Engineer: A glycine, with no side chain to cover the backbone, sits on a strand in this site on Exosporium protein C. Our binder is a nanobody, and both chains are numbered sequentially, without antibody numbering conventions.

Target: MVRILDKSAVQSLSRFNPAKSFTIRRSPQKSGIATIAIRIPVNSQPNRVDLIASVGVRGVKGIGQVRFRVFRGNTEIFNTQQGIESTGSEQNYIVTFQAEDRNVKAGTHSYTVTAENRTANTRVDVVGPISFSGLAVKTRN

Starting nanobody: EVQLVESGGGLVQAGESLRLSCAASGSIYGIFEMGWYRQPPGKQREGVAAINIFGDTNYAESVKGRFAISKANAKNTVYLQMNSLRPEDTAVYYCKVEDLGRDYWGQGTQVTVSS

In silico complex, binder last:
Amino acid sequence: MVRILDKSAVQSLSRFNPAKSFTIRRSPQKSGIATIAIRIPVNSQPNRVDLIASVGVRGVKGIGQVRFRVFRGNTEIFNTQQGIESTGSEQNYIVTFQAEDRNVKAGTHSYTVTAENRTANTRVDVVGPISFSGLAVKTRN
Amino acid sequence: EVQLVESGGGLVQAGESLRLSCAASGSIYGIFEMGWYRQPPGKQREGVAAINIFGDTNYAESVKGRFAISKANAKNTVYLQMNSLRPEDTAVYYCKVEDLGRDYWGQGTQVTVSS
């Protein structure tokens, strides 16, 4: 059995909305997607922070290889990569991933999702939705 | 919409210091990056310094060692400490913030450095 320590969530874009889109920056520049804060109380070890992100993207030109990363503060704790097509019915994606952070120190921690396009001469836009949530739990000793 | 309020510009002598500040308010989703640009007389706007949510900074080569960017996250405010000012630093200085991939710009504040 686990005890909930904290939960935080944002839904910066609540729906598919190309009119409010933005372009994912080319590596090594990062586009900020979402940030939440998770508080870990003193005497909360062992613990785990479960993170879930969903990011709606659209391929606009070429095949963009998009790297998604999750950070705790300045520390990268997770990454993944998704190829995004731009042709016809293959251009719209919901990229969803889960990350797990373990035995996080007491204090308030920012978790940030970023994206970067690793491919020259391509374009991928964030078109929504954007959701990002974290659930911190104290695990059994 | 993000609103930006800049302050701290003025007229100073070469070798003196100024501190610029820029406070962001309004409909903020999560500021990822804040920075300063400048437009010298008769020239194009150029980047000066930026700081992101991770605390990573970057500086134009012409200001490294003299200027320092910092932020106060609780206030959504970015600062530019400008030391050892030179006449060539004379420009209109603009604050920029990025929120959800969108750039917002301040109105600009004049910095004039006399010899």
């Amino acid at each position: 059995m686990v005890r909930i320590l904290d939960k935080s969530a944002v839904q910066s874009l609540s729906r598919f909305n190309p009119a409010k889109s933005f372009t994912i920056r080319r590596s090594p520049q990062k586009s900020g997607i979402a940030t939440i804060a998770i508080r870990i109380p003193v005497n909360s070890q062992p613990n785990r922070v479960d993170l879930i992100a969903s990011v709606g993207v659209r391929g606009v030109k070429g095949i963009g290889q998009v790297r998604f990363r999750v950070f705790r503060g300045n520390t990268e704790i997770f990454n993944t990569q998704q190829g995004i097509e731009s042709t016809g019915s293959e251009q719209n994606y919901i990229v969803t991933f889960q990350a797990e952070d373990r035995n996080v120190k007491a204090g308030t921690h920012s978790y940030t999702v970023t994206a970067e396009n690793r491919t020259a001469n391509t374009r991928v836009d964030v078109v929504g939705p954007i959701s990002f949530s974290g659930l911190a739990v104290k695990t059994r000793n | 919409e993000v609103q930006l309020v800049e302050s701290g510009g003025g007229l100073v002598q070469a070798g003196e210091s100024l501190r610029l500040s820029c406070a962001a308010s309004g409909s903020i989703y999560g500021i990822f990056e804040m920075g300063w640009y400048r437009q010298p007389p008769g020239k194009q706007r150029e980047g000066v310094a930026a700081i992101n949510i991770f605390g990573d900074t970057n500086y134009a080569e012409s200001v490294k060692g003299r200027f320092a960017i910092s932020k106060a996250n609780a206030k959504n405010t970015v600062y530019l400490q400008m030391n050892s000012l030179r006449p060539e630093d004379t420009a209109v200085y603009y604050c920029k913030v990025e929120d959800l991939g969108r750039d917002y710009w301040g109105q600009g504040t004049q910095v004039t450095v006399s010899s």

Analyst: That glycine is the target's Gly32. All structures and binding effects here are computed, not measured. Each mutant is compared with the working design, the best so far.

Engineer: What does Phe32 to Leu do in the nanobody's CDR1?

Analyst: It is expected to reduce affinity. Phe32 rests on the target's Lys30, Gly32 and Thr114, while the mutant cannot be placed reliably. A flat ring probably covers the glycine better than a branched chain.

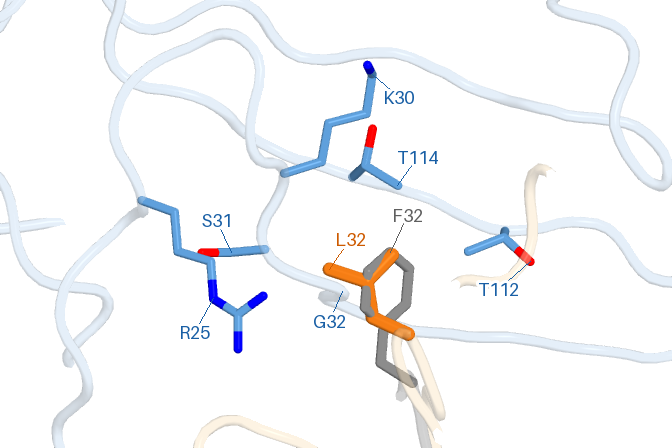
Phe32 to Leu near target Lys30, Gly32 and Thr114, with the old side chain gray, the new one orange and target residues blue. The close-ups each come from a single predicted structure, whose polar contacts are dashed; only those that persist from model to model count as bonds in the text.

Engineer: And Gly101 to Leu, in CDR3?

Analyst: A predicted loss, so Gly101 stays. It only grazes the target's Phe22, and leucine leaves the binding position uncertain. The loop may need glycine's flexibility or small size.

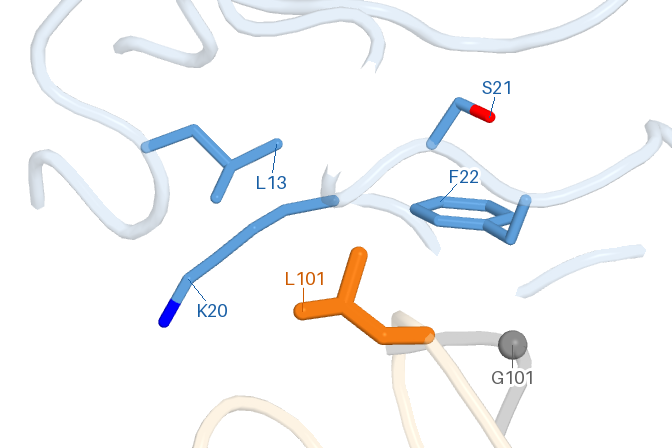
Gly101 to Leu, overlaid on the earlier pose near target Lys20 and Phe22.

Engineer: What about Phe54 to Met, in CDR2?

Analyst: This is expected to enhance affinity, and it joins the working design. Methionine keeps phenylalanine's packing against target Phe71, Thr112 and Thr114 but gives up Asn74, including a backbone hydrogen bond. A flexible nonpolar chain may fit more comfortably.

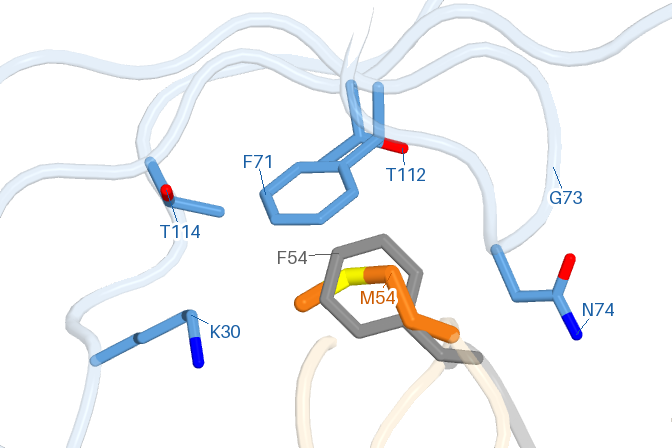
Phe54 to Met beside target Phe71, Asn74, Thr112 and Thr114.

Engineer: Nearby, Asp56 to Ile?

Analyst: Predicted affinity is essentially unchanged, so Asp56 remains. It merely brushes the target's Lys30, and isoleucine finds no lasting partner.

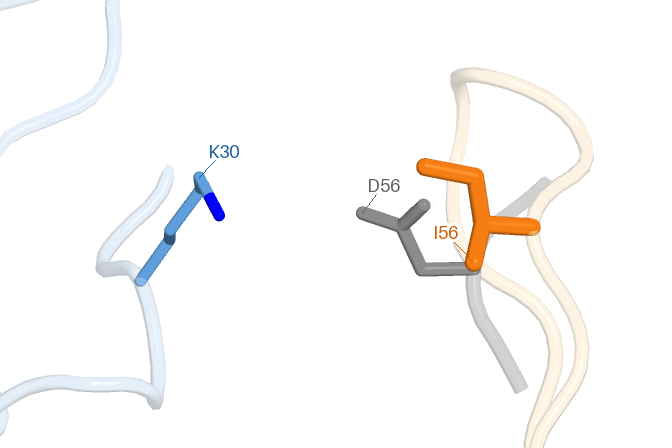
Asp56 to Ile near target Lys30.

Engineer: How does Ile53 to Tyr fare?

Analyst: It brings a large predicted loss. Ile53 in CDR2 lies against the target's Thr35, but with tyrosine no dependable complex emerges. The longer, rigid side chain may not have room.

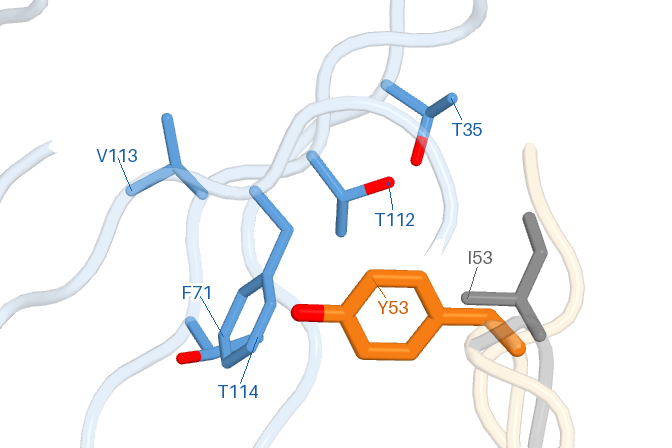
Ile53 to Tyr, overlaid on the earlier pose near target Thr35, Phe71 and Thr112.

Engineer: What about Asp99 to Glu together with Leu100 to Phe, both in CDR3?

Analyst: The pair gives a predicted gain, and both carry forward. The nanobody shifts: Leu100 touched target Ser12, Leu13 and Phe22, whereas Phe100 covers Gly32, Ile33, Ala34, Thr35 and Thr112. The nanobody's Tyr29 now packs against Thr35 and hydrogen-bonds to its backbone, and Met54 reaches Lys30. Neither residue at 99 holds a steady contact, which points toward the ring, though this mutant cannot separate the two mutations.

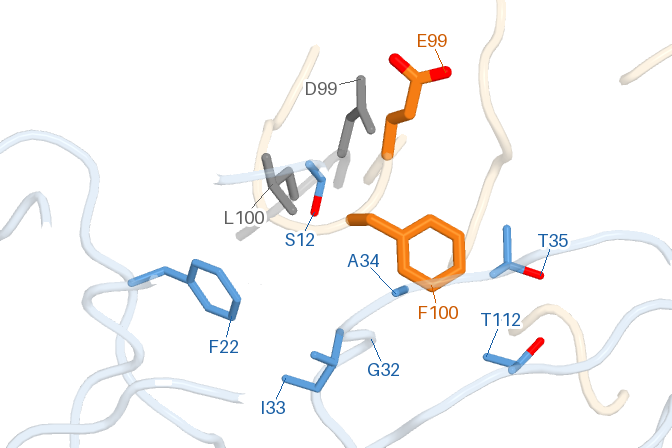
Leu100 to Phe with Asp99 to Glu, near target Ser12, Phe22 and Gly32 through Thr35.

Engineer: From there, Phe100 to Met?

Analyst: Affinity is expected to fall sharply. Methionine leaves the Gly32 strand for the target's Ser12, and the nanobody shifts, separating its Tyr29 from Thr35 and its Phe32 from Lys30. The ring seems to anchor the whole arrangement.

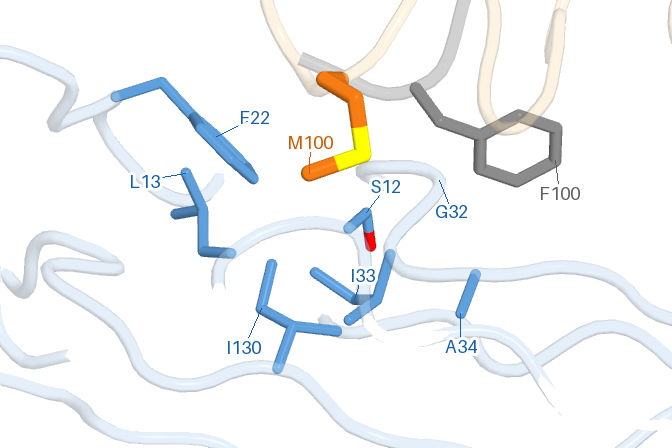
Phe100 to Met near target Ser12 and Gly32 through Ala34.

Engineer: And the nanobody's Phe32 to Lys?

Analyst: The predicted loss is large. Phe32 now spans target Lys30, Ser31, Gly32, Thr112 and Thr114, and the lysine mutant has no trustworthy placement. It removes the flat surface and could put a positive charge beside Lys30.

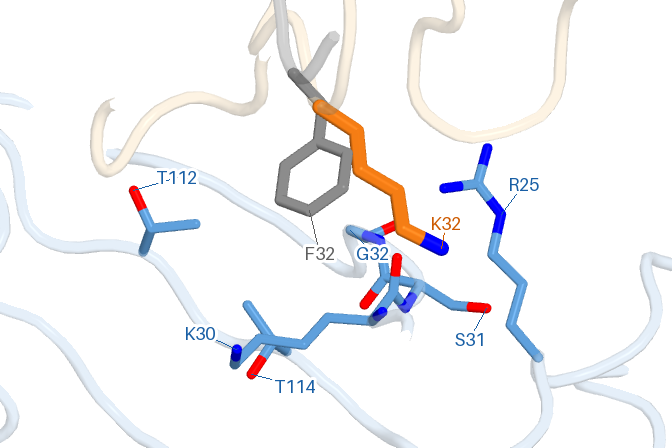
Phe32 to Lys, overlaid on the earlier pose near target Arg25, Lys30 and Gly32.

Engineer: Suppose Glu98 to His in CDR3 accompanies Phe100 to Ser?

Analyst: Together they are expected to reduce affinity greatly. Position 98 trades a salt bridge with target Arg25 for packing against Phe22 and Gly32 and a hydrogen bond to the Gly32 backbone. Ser100 abandons the strand for a backbone hydrogen bond with Ser12. The nanobody's Tyr29 also loses its bond to Thr35, and Met54 its contact with Thr114. Losing the ring is a plausible cause, but neither mutation is isolated.

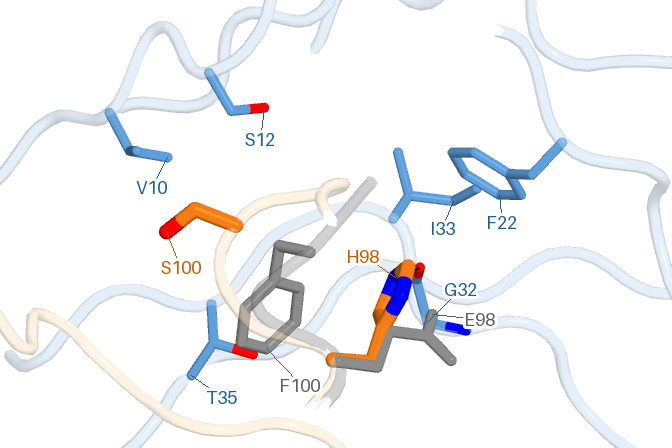
Glu98 to His and Phe100 to Ser near target Ser12, Phe22 and Gly32, with the old binder overlaid on the new pose.

Engineer: What does Gly101 to Ala do?

Analyst: It causes a large predicted loss. Gly101 has no persistent target contact, yet one added methyl group leaves the complex uncertain. Contacts don't explain this; as with leucine, the loop may need a shape that only glycine adopts easily.

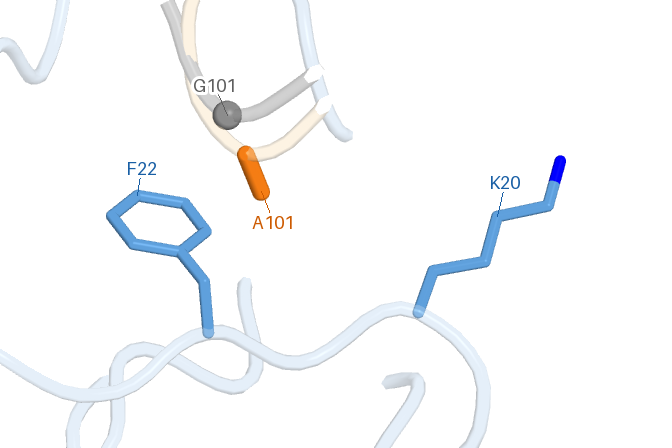
Gly101 to Ala, overlaid on the earlier pose near target Lys20 and Phe22.

Engineer: And Phe100 to Leu, keeping Glu99?

Analyst: That is expected to reduce affinity. Leucine moves off the strand to target Ser12 and Phe22, while the nanobody's Tyr29 exchanges Val10 and Thr35 for Ser12. Since Glu99 is retained, this supports crediting phenylalanine for the earlier predicted gain.

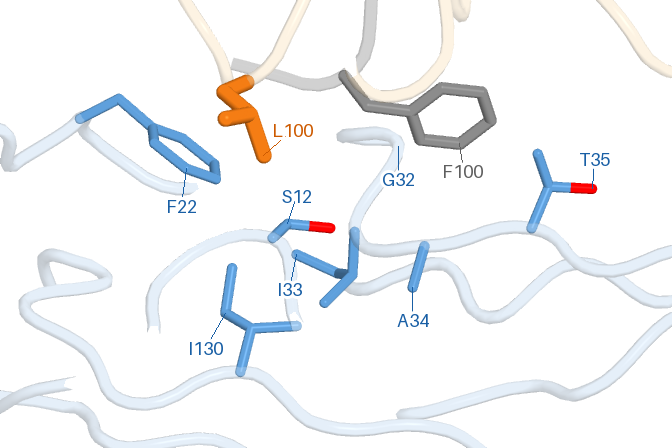
Phe100 to Leu near target Ser12, Phe22 and Gly32 through Thr35.

Engineer: How does Phe32 to Leu behave in the current working design?

Analyst: Here the predicted loss is large. The ring's contacts with target Lys30 through Gly32, Thr112 and Thr114 give way to an unreliable pose. Being nonpolar is apparently not enough at this position.

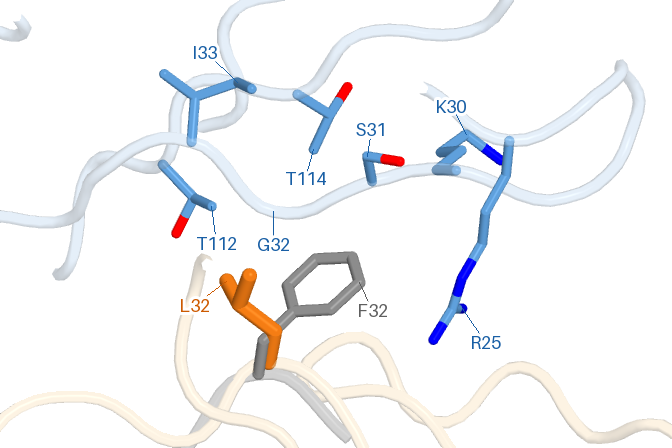
Phe32 to Leu, overlaid on the earlier pose near target Lys30, Gly32 and Thr114.

Engineer: In CDR2, Met54 to Ile?

Analyst: A predicted gain, which makes this the working design. Isoleucine keeps target Lys30 and Phe71 while dropping Asn74 and Thr114. Fewer contacts don't explain the benefit, but a compact, less mobile side chain may cost less to hold in place.

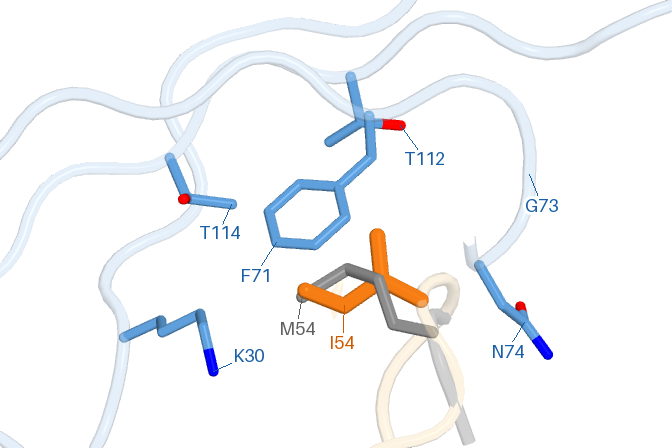
Met54 to Ile beside target Lys30, Phe71, Asn74 and Thr114.

Engineer: Then Ile54 to His?

Analyst: Histidine is expected to reduce affinity, so isoleucine stays. It replaces packing against target Lys30 with a hydrogen bond, keeps Phe71 and adds Asn74. Across the residues tried, this spot appears to prefer a nonpolar chain to a ring.

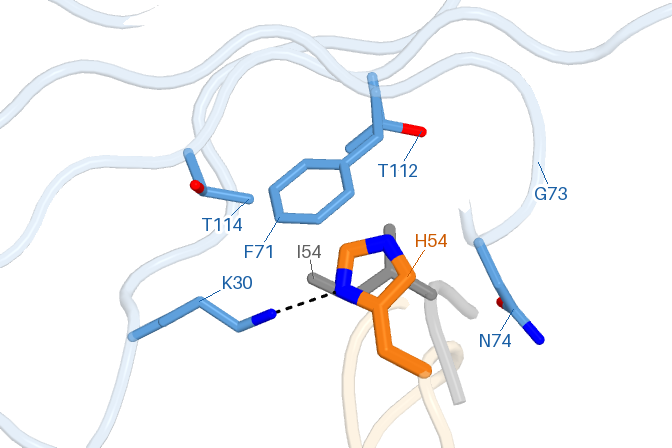
Ile54 to His beside target Lys30, Phe71 and Asn74.

Engineer: What about Glu98 to Asp?

Analyst: It is expected to enhance affinity and is carried forward. Glu98 forms a salt bridge with target Arg25, whereas the shorter Asp98 has no consistent target contact. The contacts leave this result unexplained.

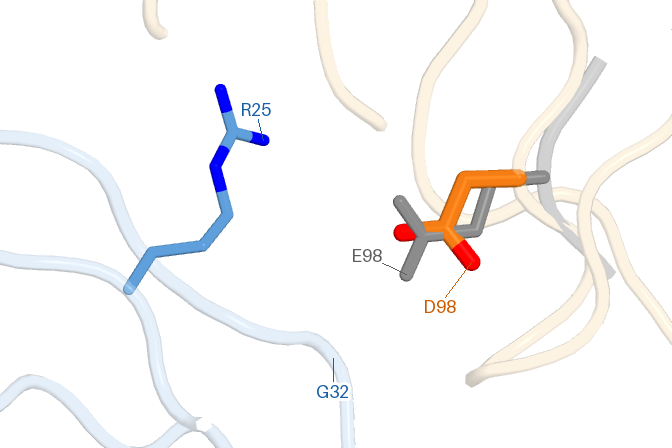
Glu98 to Asp near target Arg25 and Gly32.

Engineer: With Asp98 in place, Phe100 to Leu?

Analyst: The result is a large predicted loss. Leucine gives up target Gly32 through Thr35 and Thr112 for Phe22 alone. The nanobody's Ile53 picks up Thr35, which evidently cannot compensate for the ring.

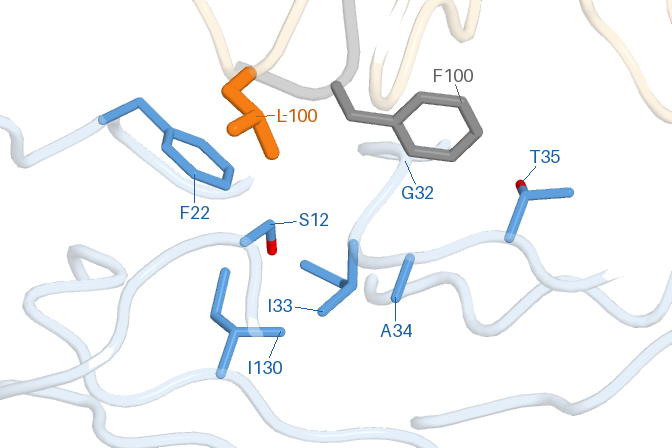
Phe100 to Leu near target Phe22 and Gly32 through Thr35.

Engineer: Which design comes out best overall?

Analyst: The one combining Phe54 to Ile, Glu98 to Asp, Asp99 to Glu and Leu100 to Phe. It shows a large predicted gain over the start, with a confidently modelled interface.

Final nanobody: EVQLVESGGGLVQAGESLRLSCAASGSIYGIFEMGWYRQPPGKQREGVAAINIIGDTNYAESVKGRFAISKANAKNTVYLQMNSLRPEDTAVYYCKVDEFGRDYWGQGTQVTVSS

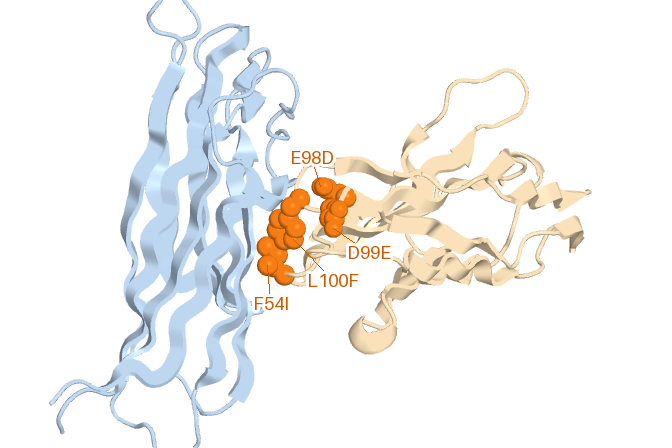
The whole final complex, with the target pale blue, the nanobody pale orange and side chains that differ from the start as orange spheres.

Engineer: So what does this target want from a binder?

Analyst: The predictions favor two flat rings, the nanobody's Phe32 and Phe100, covering the target from Lys30 to Thr35, around Gly32. They also favor a compact nonpolar Ile54 against target Lys30, Phe71 and Thr112, glycine at 101, and aspartate over glutamate at 98.

In the final model, the nanobody's Tyr29 packs against Val10 and Thr35 and hydrogen-bonds to the Thr35 backbone, Glu33 pairs with Arg25, and Asp56 with Lys30. Tyr29 and Glu33 were never varied, and replacing Asp56 earlier made little predicted difference.

The predictions argue against nonaromatic residues at 32 or 100, tyrosine at 53, histidine at 54 and a side chain at 101. An extra hydrogen bond or salt bridge does not by itself promise higher predicted affinity.